The target is the uncharacterized protein AF_1994 of Archaeoglobus fulgidus: SVTVGHTTVYYTNVPDAKAEVLAGYLQEEFGFTSDTDILLSMSGNEYEVRIPSSYSSPSEVEESFKVYFALLASRVSEEVFFGSPVKLVLVTHQNDELFAVKNQYSFEKAGRVFVYFKGVDREQAFNLANYLESLVGENYDWDVIFEQSEGVYHVVPFVGINDASELTPEMENSYQSMATELEDVLGGDVVVHLVNFEGYEVAAFEG

The starting binder is a nanobody: QGQLVESGGGLVQPGGSLRLSCADAGSTFSSYYMAWYRQAPGKERELVARITSGDSTNYADFVKGRFTISRDNAKSTLYLQMNSLKPEDTAMYYCARVRYSGSSFGYDYWGQGTRVTVSA

Predicted structure:
């Protein structure tokens, strides 16, 4: 095993250095203050990471946490395992499976603006991340999905409103301006889709 | 993250009132909820109140209508109006940026806190 802070990784069929990087990554991500045991294994070319929680049953796991956990799988894949396939498994303290996800996206960042992308070039994802960071600064937490479909770029920022009824005129103006500017930044047609933390779209803005 | 600064704490008698403020250098893009948490000595942090960017609010059961969370978007400031204060409200109060539920994994960004003491 290997320990960083309160995070101990028990591993099989994985190099010591990878297990240590994972321990450090999860300690930083979750800020564990109590000793926490992570199980790491590899089968074929897929890494499996089992993360314990205080949940007792699958129905206790909030939809917004599932959204977060799915994004985390992509970050772990890219940041710890160099883009290798990753399955994250949320478990009870008795190691019973509650919820599992696999990485769905590649990942780029600028400051704390995190861009999860698929079907676009890494350079474009980097350009998007830098543009957004220029708007909000290097210490602003922002998760954004970035995809291309049928010649249109889809930029999907997560926002702190529950539904469309909470959308303010200031937000509408800011996001409409963003959609327009992104067409120059990305070099094509853009739609900005605002999603809440449960993953439901609350508004869309065409560039 | 170092942009949340709480103020307004102090010593107050039971039944009194305080208004906490939190300066947030945030963004018009509204990528998070705002919340107040508190931590009494020897106890775990607990949610007091949460507000969305559209002003929908949630309160912990112990608040029972005594506290009001609000925001002034023009000043980028979050408030907690605390009325009818009780000795059990004595704690450090923290402003937080909150995104996802299930915060047992520590996803929130916290300020440094402001102390509230309610004593007879």
């Amino acid at each position: 095993s290997v320990t960083v802070g309160h995070t101990t990784v028990y591993y099989t069929n994985v190099p010591d250095a990878k297990a240590e990087v994972l321990a450090g990554y999860l300690q930083e991500e979750f800020g564990f203050t109590s000793d926490t045991d992570i199980l790491l294994s590899m089968s074929g070319n897929e890494y499996e990471v089992r993360i314990p929680s205080s949940y007792s049953s699958p129905s206790e796991v909030e939809e917004s946490f599932k959204v977060y956990f799915a994004l985390l799988a992509s970050r772990v894949s890219e940041e710890v395992f160099f883009g290798s396939p990753v399955k994250l498994v949320l478990v009870t303290h008795q190691n019973d499976e509650l919820f599992a996800v696999k990485n769905q996206y590649s990942f780029e960042k600028a400051g704390r603006v995190f861009v999860y992308f698929k079907g676009v070039d890494r350079e474009q994802a980097f350009n998007l991340a830098n543009y957004l960071e220029s708007l909000v600064g290097e210490n602003y937490d922002w998760d954004v999905i970035f995809e291309q479909s049928e010649g249109v770029y889809h930029v999907v920022p997560f926002v702190g409103i529950n539904d469309a009824s909470e959308l303010t005129p200031e937000m509408e103006n800011s996001y409409q301006s963003m959609a327009t500017e992104l067409e120059d930044v990305l070099g094509g047609d853009v739609v900005v889709h605002l999603v809440n933390f449960e993953g439901y779209e609350v508004a869309a803005f065409e560039g | 993250q170092g942009q949340l600064v709480e103020s307004g704490g102090g010593l107050v008698q039971p039944g009194g009132s305080l208004r906490l403020s939190c300066a947030d250098a945030g963004s018009t893009f509204s990528s998070y909820y705002m919340a107040w948490y508190r931590q009494a000595p020897g106890k775990e942090r607990e949610l007091v109140a949460r507000i969305t960017s559209g002003d929908s609010t949630n309160y912990a059961d112990f608040v029972k209508g005594r506290f009001t969370i609000s925001r002034d978007n023009a000043k980028s400031t979050l408030y907690l109006q605390m009325n009818s204060l009780k000795p059990e409200d004595t704690a450090m109060y923290y402003c937080a940026r909150v995104r996802y539920s299930g915060s047992s994994f520590g996803y929130d960004y916290w300020g440094q806190g402001t102390r509230v003491t309610v004593s007879a």

The site spans helices, strands and loops. From CDR1, binder F29 sits in a largely hydrophobic pocket formed by target L135, V136, W142, S174, Y175 and M178, while its neighbours gather around target Y140. CDR2 hydrogen-bonds to target G160 and E166. In CDR3, R99 and Y100 engage target D143 and F197, and F105 rests on a patch including target F30, F32, F65 and L90.

All structures and effects on binding are computational predictions, not measurements. Residues are numbered sequentially along each chain, without an antibody scheme.

## Variant 1: G106P

G106P, in CDR3, probably ranks worse than the starting sequence. The glycine grazes target E29 and F30, whereas proline finds no stable partner. The pose shifts and binder S101 leaves target E62, suggesting that proline restricts a useful loop conformation. Glycine is retained.

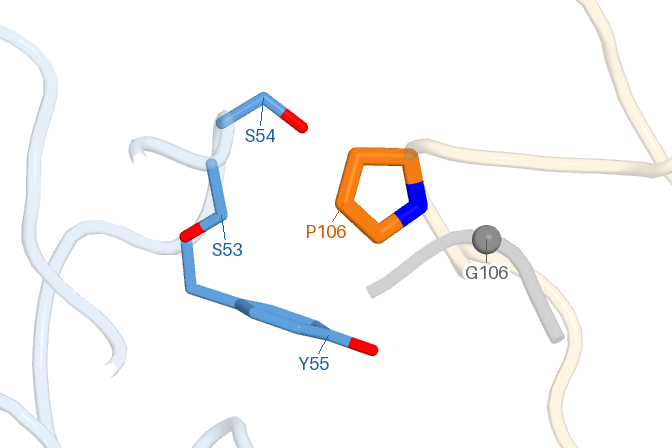
G106P near target S53, S54 and Y55, with the old binder overlaid on the new pose (old residue gray, new orange, target blue). These views use one predicted model apiece and draw its polar contacts as dashes; only those that persist from model to model count as bonds in the text.

## Variant 2: S104K

With S104K, in CDR3, predicted binding is essentially unchanged. Serine only brushes target S54; lysine lies against target S54 and Y55 and forms a backbone hydrogen bond with the former. Binder S103 also gains hydrogen bonds to target Y55 and E62. These additions bring no evident benefit, and the parent sequence stands.

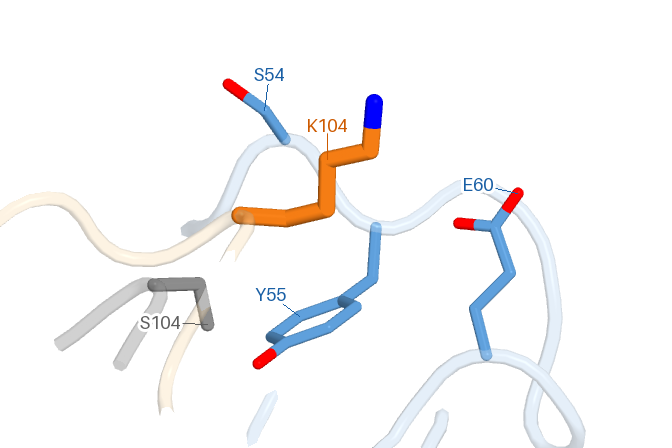
S104K beside target S54, Y55 and E60, with the old binder overlaid.

## Variant 3: S30T

The CDR1 mutation S30T scores level with the parent sequence and is not kept. Threonine preserves the backbone hydrogen bond with target G160 but loses serine's packing on target M171. Hydrogen bonds from binder T28 and F29 to target S174 and Y175 also disappear, at no apparent cost.

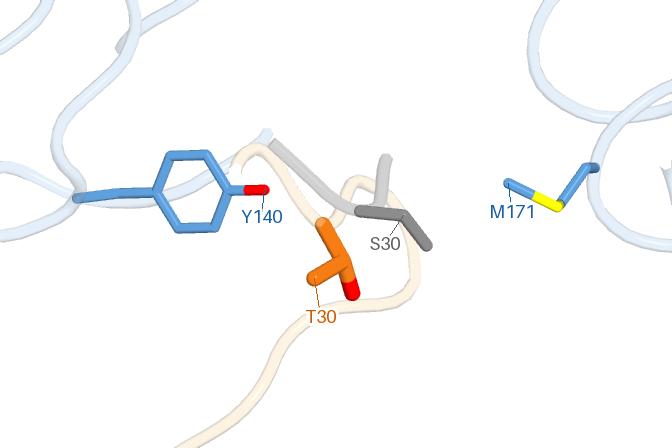
S30T with target Y140 and M171.

## Variant 4: S103L+S104R+Y107T

S103L+S104R+Y107T ranks far worse and is discarded. In the parent CDR3, S103 has no persistent partner, S104 skims target S54, and Y107 leans on target F30. The variant cannot be placed reliably on the target, so contacts cannot show which mutation is responsible.

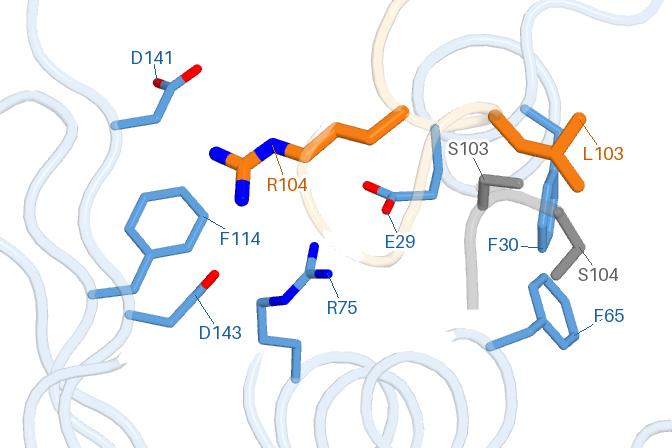
S103L+S104R, with the old binder overlaid, among target residues including E29, F30, F65 and D143.

## Variant 5: F29Y

F29Y, in CDR1, is computed to be favorable and enters the parent sequence. Tyrosine meets the same pocket residues as phenylalanine and keeps the backbone hydrogen bond to target Y175, while binder S101 loses its packing on target E62. The gain follows from adding a hydroxyl group, but the contacts do not explain it.

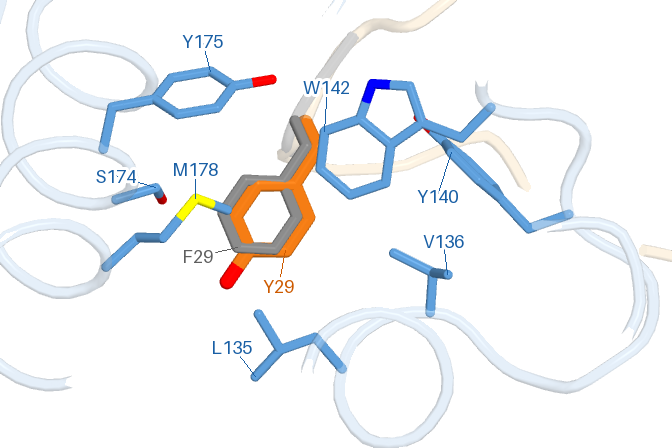
F29Y among target L135, V136, Y140, W142, S174, Y175 and M178.

## Variant 6: Y29F+Y107T

Y29F+Y107T scores below the new parent sequence and is dropped. Phenylalanine retains the pocket contacts, and binder position 107 trades a marginal contact with target E29 for one with target Y68. Undoing F29Y could account for the decline, leaving the effect of threonine unresolved.

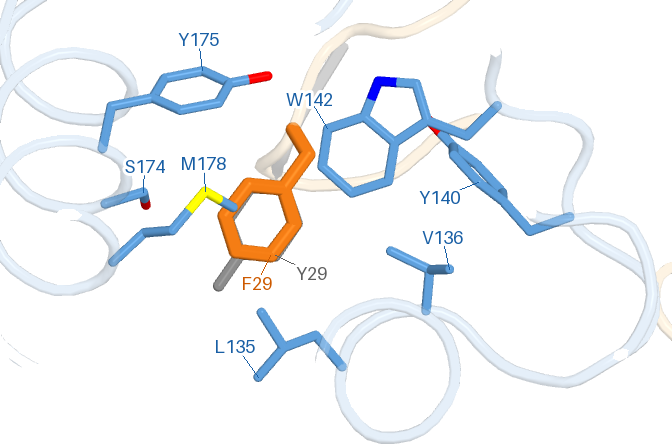
Y29F in the pocket around target L135, W142 and Y175.

## Variant 7: Y29F+S104R+Y107M

For Y29F+S104R+Y107M, predicted binding is probably reduced, and the parent sequence stays. The pocket contacts persist. Binder R104 replaces serine's hydrogen bond to target S54 with packing on target Y55, and M107 settles against target Y68 where tyrosine only grazed target E29. This new packing apparently fails to offset the reversion.

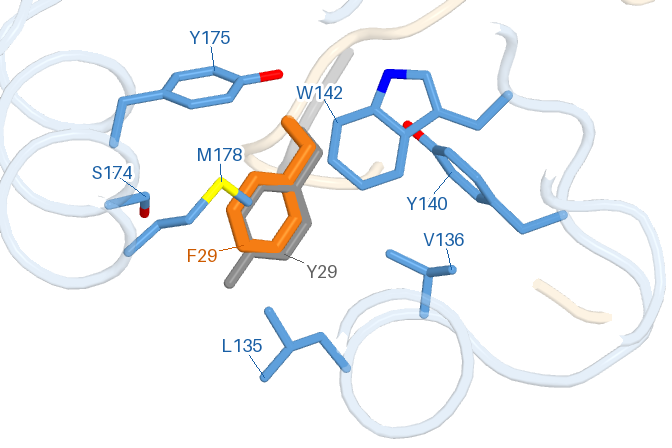
Y29F with target residues including V136, W142 and M178.

## Variant 8: Y29W

Y29W is computed to be about neutral, so tyrosine remains. Tryptophan makes the same pocket contacts, although binder S30 loses a backbone hydrogen bond to target Y140. Tyrosine and tryptophan are both larger than phenylalanine and both carry a polar group; either property might suit a hydrophobic pocket that also contains hydroxyl groups.

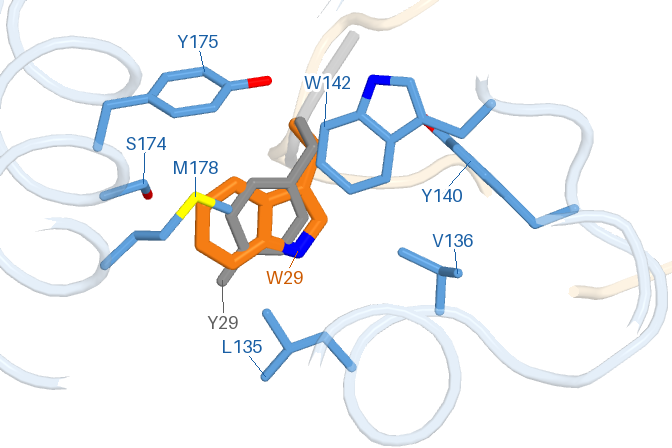
Y29W in the pocket containing target W142, S174 and Y175.

## Variant 9: S27D+S101P

S27D+S101P ranks slightly better, and both mutations are carried forward. In CDR1, aspartate hydrogen-bonds to target Y140, against which serine simply packed. In CDR3, proline keeps the backbone hydrogen bond to target S64 and adds contact with target F197, an aromatic partner suited to its nonpolar ring. Either mutation could supply the small gain.

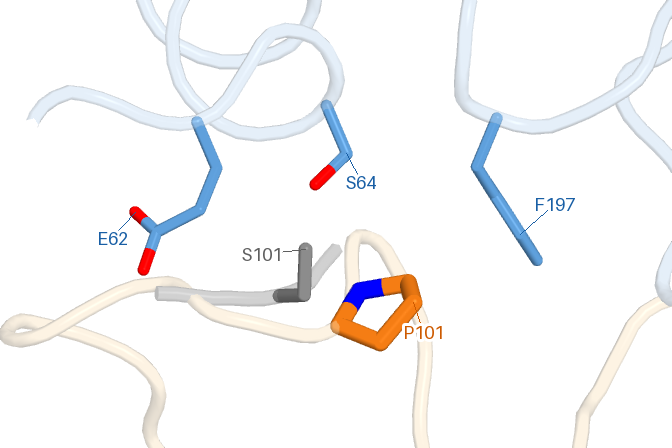
S101P with target E62, S64 and F197.

## Variant 10: D27S+Y29F

D27S+Y29F scores far below the parent sequence and is set aside. It replaces the aspartate bonded to target Y140 and the tyrosine in the pocket, whose backbone bonds to target Y140 and Y175. No dependable pose emerges. The two CDR1 residues may jointly seat the loop, but their contributions are not separated here.

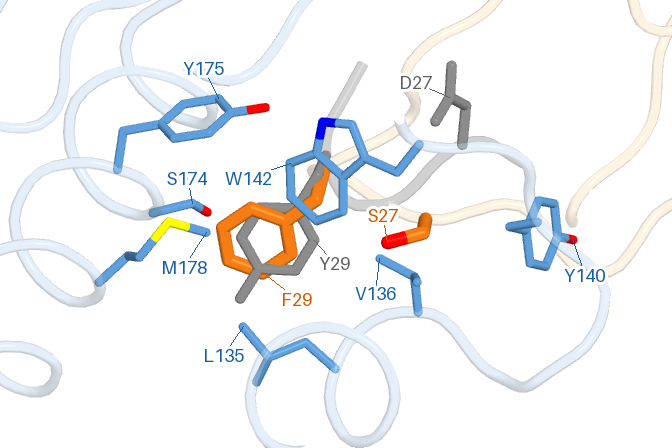
D27S+Y29F near target Y140, W142 and Y175.

## Variant 11: D27S+Y29F+S104R

D27S+Y29F+S104R is computed to be strongly unfavorable and is not adopted. Binder S27 still touches target Y140 and F29 still fills the pocket, but both positions lose their hydrogen bonds to Y140. Binder Y100 also leaves target F158. R104 maintains packing on target Y55 and adds a salt bridge to target E60, which seemingly cannot compensate for the CDR1 changes.

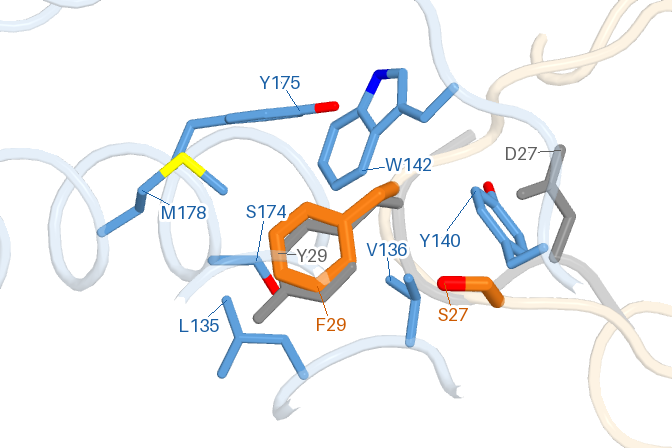
D27S+Y29F with target residues including L135, Y140 and Y175.

## Variant 12: D27F+Y29F+P101S

With D27F+Y29F+P101S, predicted binding is reduced, leaving the parent sequence in place. Binder F27 has no lasting target contact, and F29 stays in the pocket, but neither hydrogen-bonds to target Y140. S101 exchanges proline's contact with target F197 for a side-chain hydrogen bond to target S64. Binder R97 and Y109 newly reach target N139 and R112, respectively. The weakened network at target Y140 is again a plausible cause.

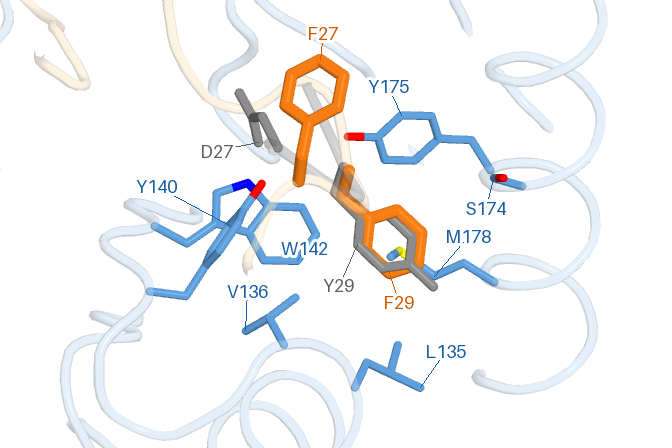
D27F+Y29F beside target V136, Y140 and W142.

## Variant 13: Y32R+Y107N

Y32R+Y107N ranks far worse and is rejected. In CDR1, arginine still lies against target Y140 and D141, but a salt bridge to D141 replaces tyrosine's hydrogen bond to its backbone. Binder position 107 moves from grazing target E29 to a backbone hydrogen bond with target R112, and framework E44 bonds to target T33 and S34. Meanwhile, binder Y33 and R99 both leave target F197, and Y33 loses its bond to target N162. These losses may outweigh the new polar contacts, although neither mutation is isolated.

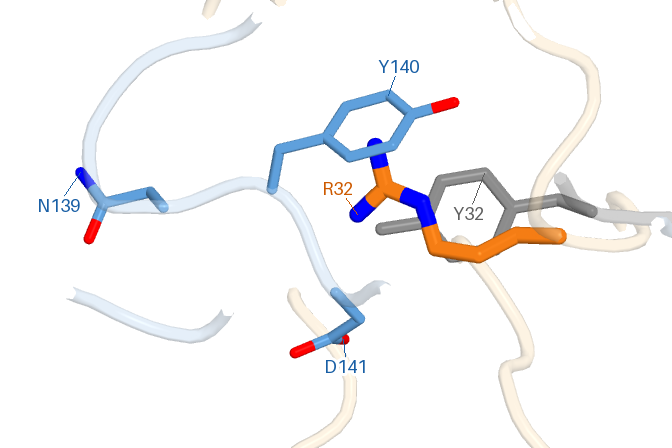
Y32R with target N139, Y140 and D141.

## Variant 14: T28P+G102S+S103D

T28P+G102S+S103D scores above the parent sequence and replaces it. All three original residues make only glancing contacts. In CDR1, P28 now rests on target Y140, as does binder Y29. In CDR3, S102 hydrogen-bonds to target Y55 and packs against target F65, while S104 gains hydrogen bonds to target S54. Binder D103 forms a backbone hydrogen bond to target E62, despite bringing two negative charges close together. Adding proline and removing glycine may steady the loops, but the credit belongs to the combination.

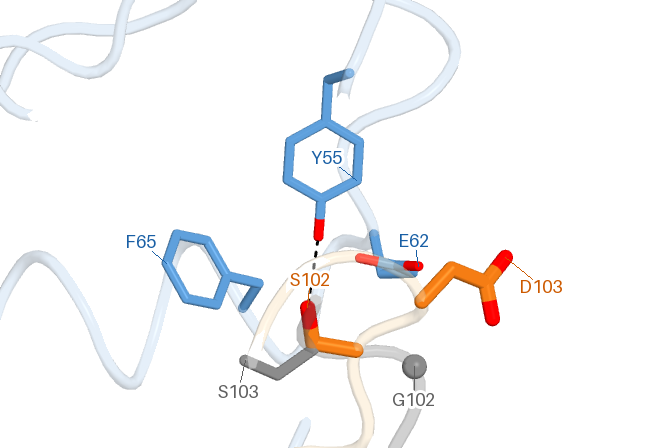
G102S+S103D with target Y55, E62 and F65.

## The resulting design

The best design is variant 14, which carries S27D+T28P+F29Y+S101P+G102S+S103D and ranks far better than the start.

Its sequence is: QGQLVESGGGLVQPGGSLRLSCADAGDPYSSYYMAWYRQAPGKERELVARITSGDSTNYADFVKGRFTISRDNAKSTLYLQMNSLKPEDTAMYYCARVRYPSDSFGYDYWGQGTRVTVSA

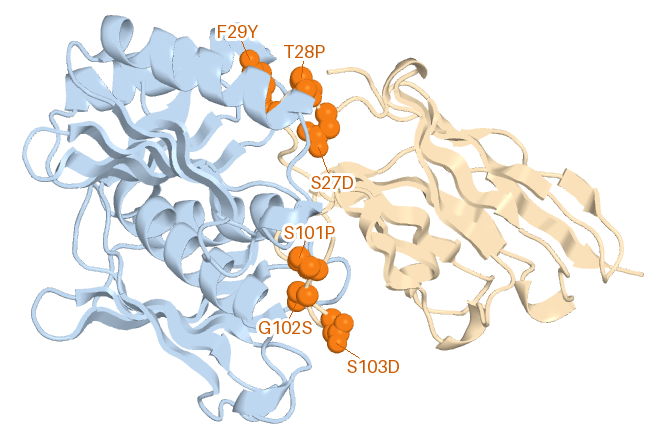
The final complex, with the target pale blue, the binder pale orange and side chains that differ from the start as orange spheres.

The predictions favor a binder that fills the pocket beside target W142 with a large aromatic residue at position 29, tyrosine or tryptophan in preference to phenylalanine. Around target Y140 and D141, they favor mixed packing and hydrogen bonding, supplied by binder D27, P28, S30, S31 and Y32. Small hydroxyl side chains at binder positions 52 and 56 meet target E166.

In CDR3, the modelled interface rests on a positive R99 and an aromatic Y100 at target D143 and F197, and on F105 in the hydrophobic patch, although none of these is varied. Between them, proline followed by small polar or acidic residues is favored, on evidence from combined mutations only. The predictions argue against reverting positions 27 and 29 together, against Y32R+Y107N and S103L+S104R+Y107T, and probably against proline at 106. A positive charge at binder position 104 shows no computed advantage, and new salt bridges do not rescue variants that loosen their hold on target Y140 or F197.